Student: Which surface does this nanobody cover on its target, the RNA polymerase subunit Rpo5 from a Candidatus Aenigmatarchaeota archaeon?

Target: MPKAKEKDEEKKQVDIFGSGLVPKHEIMSGDEKASLLEILNISHRQLPRIKEDDPVVKVLGAKKGDVLRITRRSPIGTDSYYYRVVV

Starting nanobody: QVQLVESGGGLVQSGDSLRLSCTASGRKIDFMDMGWYRQAPGKRRELVADITAPGSTNYADSVKGRFTISRDNTKDTVYLQMNSLKPEDTAVYYCNANNNVLEENYWGKGTQVTVSS

Predicted starting complex, target first:
Amino acid sequence: MPKAKEKDEEKKQVDIFGSGLVPKHEIMSGDEKASLLEILNISHRQLPRIKEDDPVVKVLGAKKGDVLRITRRSPIGTDSYYYRVVV
Amino acid sequence: QVQLVESGGGLVQSGDSLRLSCTASGRKIDFMDMGWYRQAPGKRRELVADITAPGSTNYADSVKGRFTISRDNTKDTVYLQMNSLKPEDTAVYYCNANNNVLEENYWGKGTQVTVSS
């Protein structure tokens, strides 16, 4: 049987994303993360942060050091990308 | 620090076309949302068009079908192609850049577009 923790995390993810109130979060691959930092000539410490205990981080299974790409709908209806590093 | 420099404005007649350019220096625009705003005398600055880093576009209703925004990340430049210009399009046009990675916002100094009848 799957653990209750896994079911609860899956249920939270569906509720969070299904409501349309929480934007899509994706874990960037190591190559995507490296490209982001390199193109902008920054270190991961310059990225805005999200805490490891955040419900979205838990649902995604993201770990400290991972960079999340967040797709948000702007007030004018266009999608844009935002980034957070898990701490 | 990012500097945005607009060019391509001028005086034209109704029905003419103009192409505005906005070139960024100091940082690559690859992860920035870019936009064009305009302000006519006595009016609020209003959005004309924007283009997100992944390439999604949006337009004010007043310019849909006439204006096209595009970007060239290799030149760190965003463009506004303005066709079928009307006197109502007369304004100072400003370039805006949002760096969503560092959560910073930058504005250009603007370029005047004047459309005579």

Tutor: It covers a greasy helical patch around the target's Leu36, Ile39 and Leu40, and the strand from Thr78 to Tyr83. Numbering is sequential along each chain, not by an antibody scheme. All structures and outcomes here are predictions, untested by experiment.

Student: Is p.Pro54Asn with p.Asn100Ser predicted to compromise binding relative to the starting nanobody?

Tutor: Yes, severely. The binder's Pro54 in CDR2 and Asn100 in CDR3 rest against the target's Tyr81 and Tyr82, respectively. The mutant has no reliable pose, so losing ring stiffness or side-chain reach is only a possible explanation.

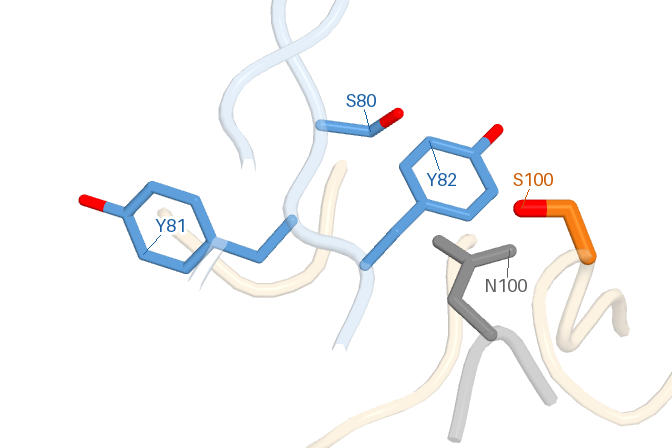
p.Asn100Ser, laid onto the earlier pose beside the target's Tyr81 and Tyr82, with the old side chain gray, the new orange and target residues blue. In every panel, a dashed line is a polar contact in that particular model; a bond that most other predictions lack is treated as absent in the text.

Student: True or false: p.Leu102Pro with p.Glu103Val would boost predicted affinity.

Tutor: False; it falls sharply, leaving no dependable pose. In CDR3, Leu102 lies against the target's Ile42 and Gln46, while Glu103 meets its Pro48 and forms a salt bridge with its Arg84. Proline may distort the loop, and valine lacks the charge.

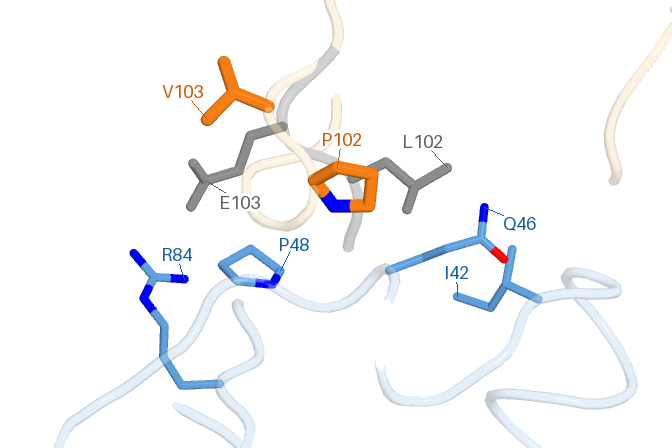
p.Leu102Pro and p.Glu103Val, laid onto the earlier pose near the target's Ile42, Gln46, Pro48 and Arg84.

Student: How would you classify p.Thr52Ser with p.Asn100Phe: affinity-enhancing, affinity-reducing or neutral?

Tutor: Strongly affinity-reducing in the prediction, with placement uncertain. Thr52 in CDR2 nestles against the target's Asp79 and hydrogen-bonds to its backbone. Serine keeps the hydroxyl but drops a methyl, while phenylalanine puts nonpolar bulk beside the target's Tyr82. Either could matter.

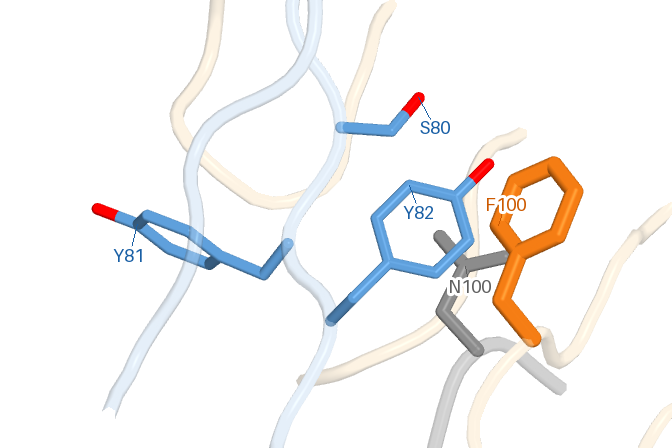
p.Asn100Phe beside the target's Ser80, Tyr81 and Tyr82.

Student: Do p.Asp30Pro, p.Phe31Tyr and p.Asp50Asn together leave predicted binding unchanged?

Tutor: Yes, roughly. In CDR1, Pro30 only grazes the target's Ile39, where aspartate sat snugly. Tyr31 gives up the target's Leu40 but hydrogen-bonds to the backbone of its Leu36. In CDR2, Asn50 leaves the target's Ile76 and brushes its Thr78. The salt bridge goes, while CDR2 gains contacts along the strand, so the changes may cancel. The starting nanobody remains the running best.

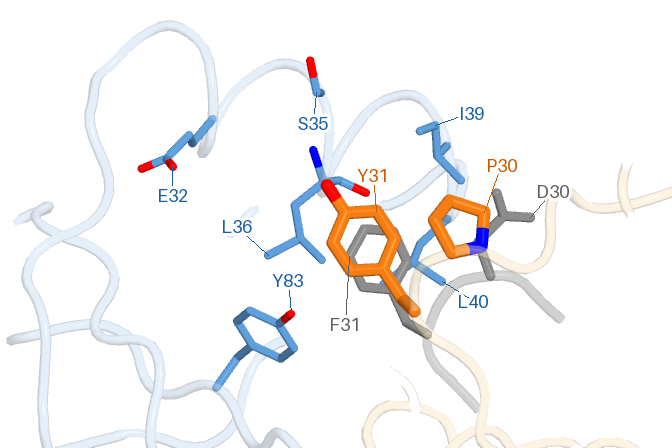
p.Phe31Tyr and p.Asp30Pro near the target's Leu36, Ile39, Leu40 and Tyr83.

Student: Is p.Asp30Pro with p.Val101Leu expected to bind more strongly or more weakly than the running best?

Tutor: Much more weakly, without a trustworthy pose. Val101 in CDR3 fits against the target's Leu36, Leu40 and Tyr83. Since the previous mutant tolerates Pro30, I suspect leucine's branched tip fits poorly, though it isn't isolated.

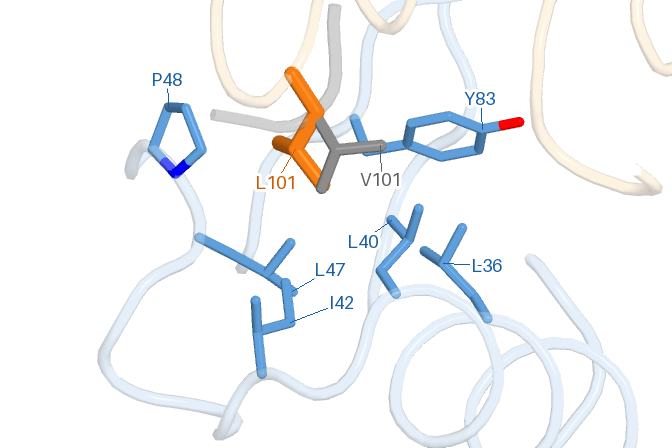
p.Val101Leu among the target's Leu36, Leu40, Leu47 and Tyr83.

Student: Claim: p.Asp30Phe with p.Asn58Gly is a better binder. Agree or disagree?

Tutor: Disagree; it is predicted to bind worse, and its position is unresolved. Glycine removes the CDR2 side chain that meets the target's Thr78, and phenylalanine may crowd its Ile39.

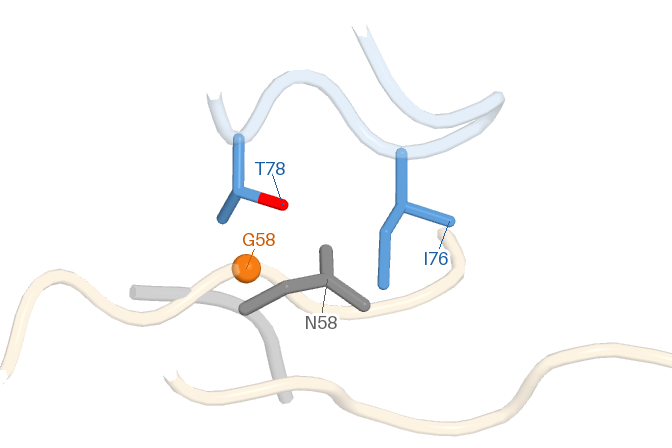
p.Asn58Gly near the target's Ile76 and Thr78.

Student: Does p.Asn58Tyr with p.Glu103Ile compromise predicted binding?

Tutor: No, it's a large improvement, and becomes the running best. Binder position 58 shifts from the target's Thr78 to its Ile76, whose hydrocarbon side chain plausibly suits a ring. The binder's Ser56 gains a hydrogen bond to the backbone of the target's Asp79. Ile103 makes no lasting contact, so the salt bridge appears dispensable. Both substitutions carry forward, and neither can take sole credit.

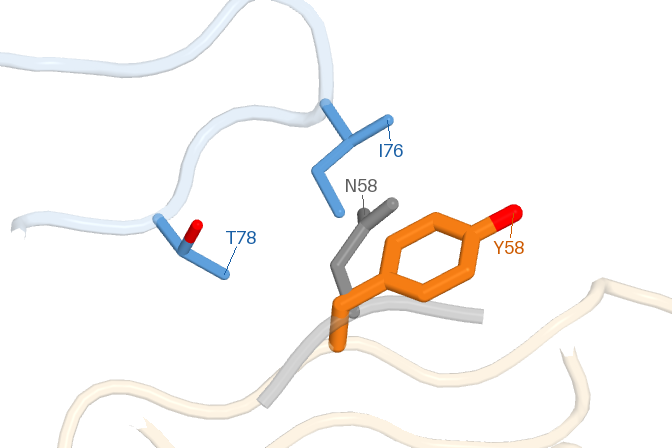
p.Asn58Tyr near the target's Ile76 and Thr78.

Student: True or false: adding p.Asn99Leu, p.Asn100His and p.Val101Met would boost predicted affinity.

Tutor: True, it rises, and all three join the running best. In CDR3, Leu99 settles onto the target's Leu40, which asparagine only skimmed. His100 keeps the contact with its Tyr82. Met101 reaches the target's Leu36 and Leu47, besides the Leu40 and Tyr83 that valine touches in the preceding design. Unbranched, flexible methionine may fit where leucine struggles, but the gain belongs to the group.

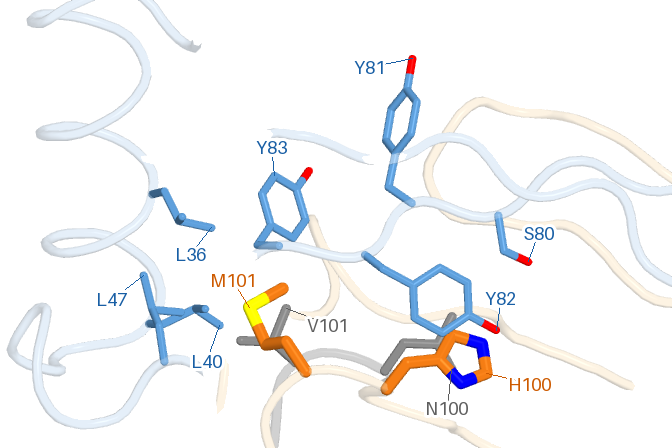
p.Val101Met and p.Asn100His near the target's Leu36, Leu40, Leu47, Tyr82 and Tyr83.

Student: How would you classify p.Arg27Lys with p.Thr52Asn?

Tutor: As heavily affinity-reducing in the prediction, with no settled pose. Arg27 in CDR1 hydrogen-bonds to the backbone of the target's Leu40, as Thr52 does at its Asp79. Both replacements can donate hydrogen bonds, but perhaps not with the required geometry.

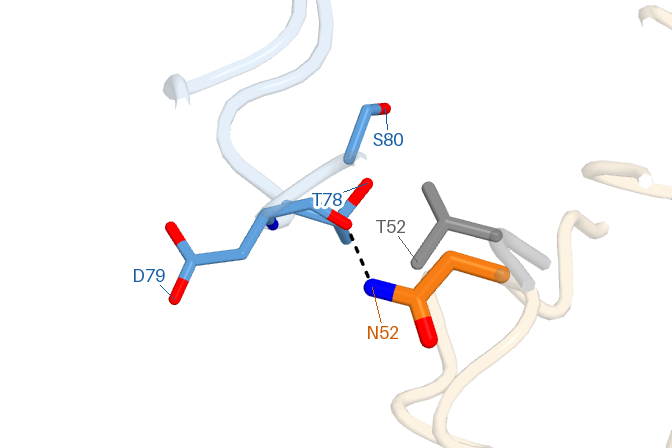
p.Thr52Asn beside the target's Thr78, Asp79 and Ser80.

Student: Does p.Phe31Tyr with p.Tyr58Asn leave predicted binding unchanged?

Tutor: No, it drops steeply, and the contacts hardly explain why. Tyr31 keeps phenylalanine's partners, and Asn58 still touches the target's Ile76. Tyr31 appeared in a neutral mutant earlier, so losing the ring at 58 is my tentative suspect.

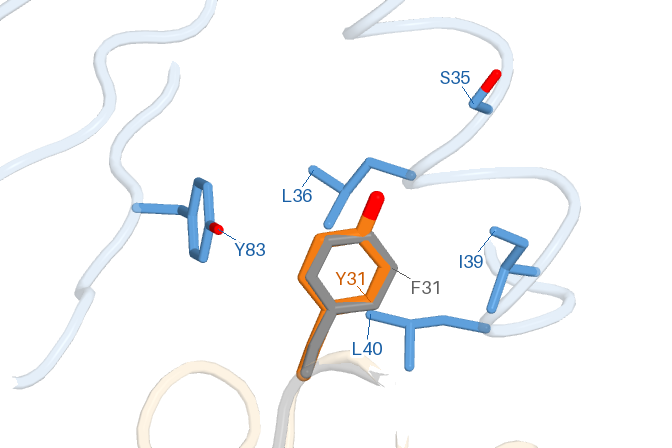
p.Phe31Tyr among the target's Leu36, Ile39, Leu40 and Tyr83.

Student: Which better describes p.Ser56Pro with p.Leu102Phe: a stronger predicted binder or a weaker one?

Tutor: A far weaker one, with no convincing pose. Proline cannot donate a hydrogen bond to the target's Asp79 as Ser56 can, and phenylalanine may be too broad beside its Ile42 and Gln46.

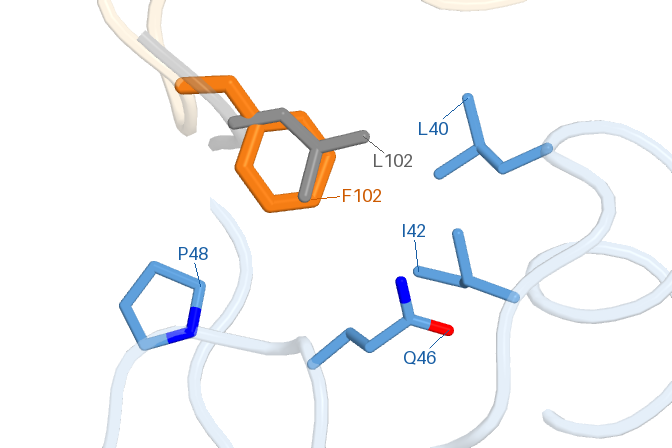
p.Leu102Phe near the target's Leu40, Ile42, Gln46 and Pro48.

Student: Claim: combining p.Phe31Leu, p.Asp33Asn and p.Thr57Arg gives a better binder. Agree or disagree?

Tutor: Disagree; predicted binding is much worse and the pose uncertain. Leucine may underfill the space Phe31 occupies among the target's Leu36, Ile39, Leu40 and Tyr83. Asparagine could weaken the hydrogen bond from CDR1's Asp33 to the target's Ser80. In CDR2, bulky arginine replaces a threonine that scarcely reaches the target's Thr78.

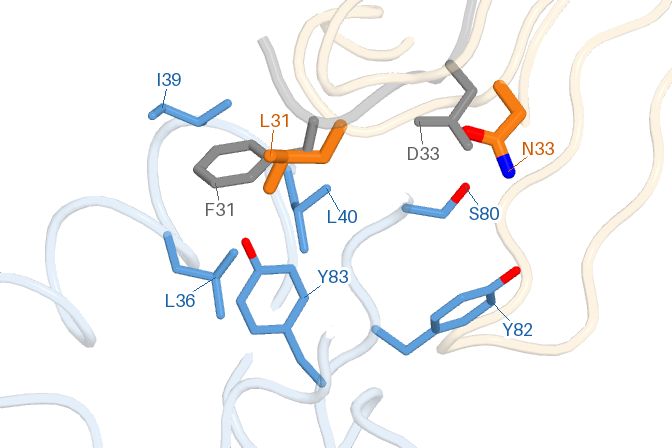
p.Phe31Leu and p.Asp33Asn near the target's Leu36, Leu40, Ser80 and Tyr83.

Student: Does p.Pro54Tyr with p.His100Arg compromise predicted binding?

Tutor: Yes, badly, and no clear pose emerges. Pro54 lies against the target's Ser80 and Tyr81, and His100 against its Tyr82. Both replacements are larger and might not fit along the strand.

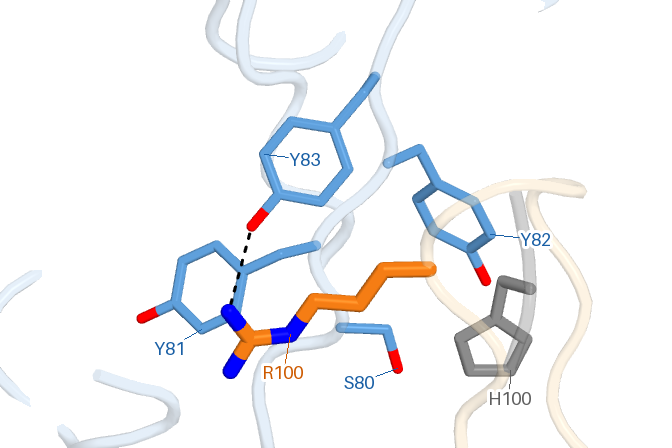
p.His100Arg beside the target's Ser80, Tyr81, Tyr82 and Tyr83.

Student: True or false: p.Asp50Thr with p.Ile103Arg would boost predicted affinity.

Tutor: True, it goes up, and both enter the running best. The contacts explain little: Thr50 brushes the target's Ile76 and Thr78, where aspartate brushed only the latter, and Arg103, like isoleucine, has no stable partner. Removing a charge near the target's greasy Ile76 might help.

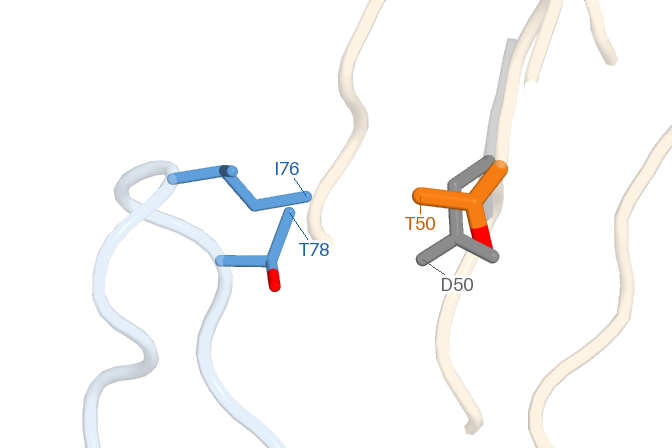
p.Asp50Thr near the target's Ile76 and Thr78.

Student: How would you classify p.Phe31Leu with p.Thr52Ile?

Tutor: Sharply affinity-reducing, by prediction, and without a reliable pose. Leucine again removes the aromatic ring from the helical patch, while isoleucine lacks threonine's hydroxyl for bonding to the target's Asp79 backbone.

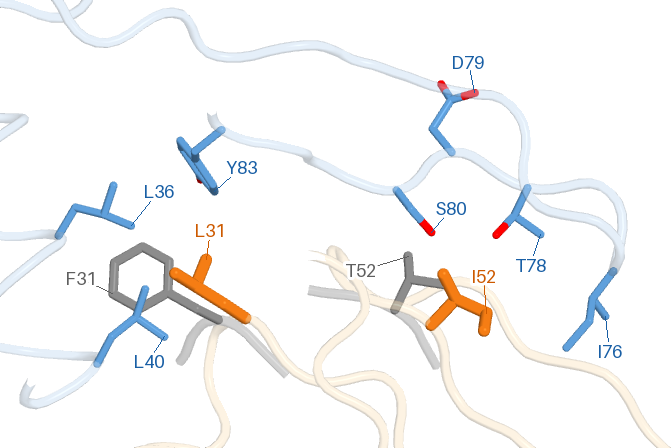
p.Phe31Leu and p.Thr52Ile near the target's Leu36, Leu40, Asp79 and Tyr83.

Student: Do p.Arg27Val, p.Asp33Ile and p.Tyr58Phe leave predicted binding unchanged?

Tutor: No, it falls a long way, with placement unresolved. Valine and isoleucine cannot supply side-chain hydrogen bonds to the target's Leu40 backbone and Ser80. Phenylalanine retains a ring that could meet its Ile76, so I suspect those lost bonds more.

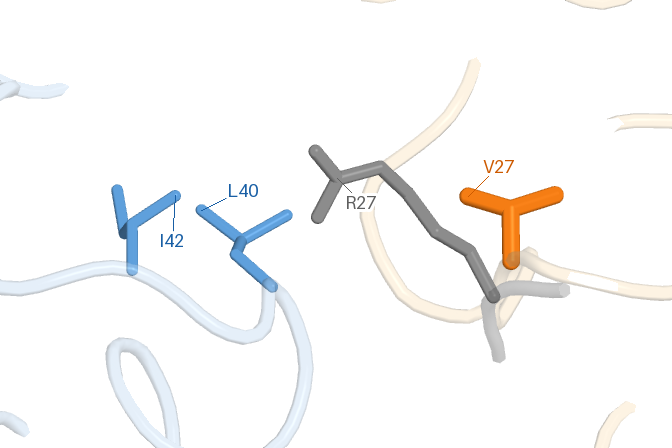
p.Arg27Val near the target's Leu40 and Ile42.

Student: Which design comes out best overall?

Tutor: The one carrying p.Asp50Thr, p.Asn58Tyr, p.Asn99Leu, p.Asn100His, p.Val101Met and p.Glu103Arg. It has a confidently modelled interface and far better predicted binding than the start.

Final nanobody: QVQLVESGGGLVQSGDSLRLSCTASGRKIDFMDMGWYRQAPGKRRELVATITAPGSTYYADSVKGRFTISRDNTKDTVYLQMNSLKPEDTAVYYCNANLHMLRENYWGKGTQVTVSS

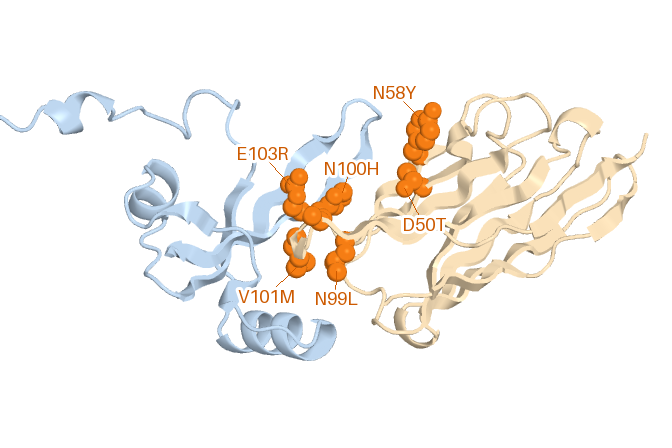
The final complex, with the target pale blue, the binder pale orange and side chains that differ from the start as orange spheres.

Student: So what does this target want from a binder?

Tutor: The predictions favor hydrophobic coverage of its helical patch and nearby residues by the binder's Phe31, Leu99, Met101 and Leu102, plus an aromatic Tyr58 against the target's Ile76. They favor keeping the binder's hydrogen-bonding side chains: Arg27 for the target's Leu40 backbone, Asp33 for its Ser80, and Thr52 and Ser56 for its Asp79 backbone. The binder's compact Pro54 and polar His100 ring suit the target's Tyr81 and Tyr82, while binder position 103 needs no salt bridge.

They argue against disturbing those hydrogen bonds, shrinking the binder's Phe31, or putting proline or larger side chains at its positions 56 and 102, or large ones at 54 and 100. Because every mutant combines substitutions, these preferences remain inferences.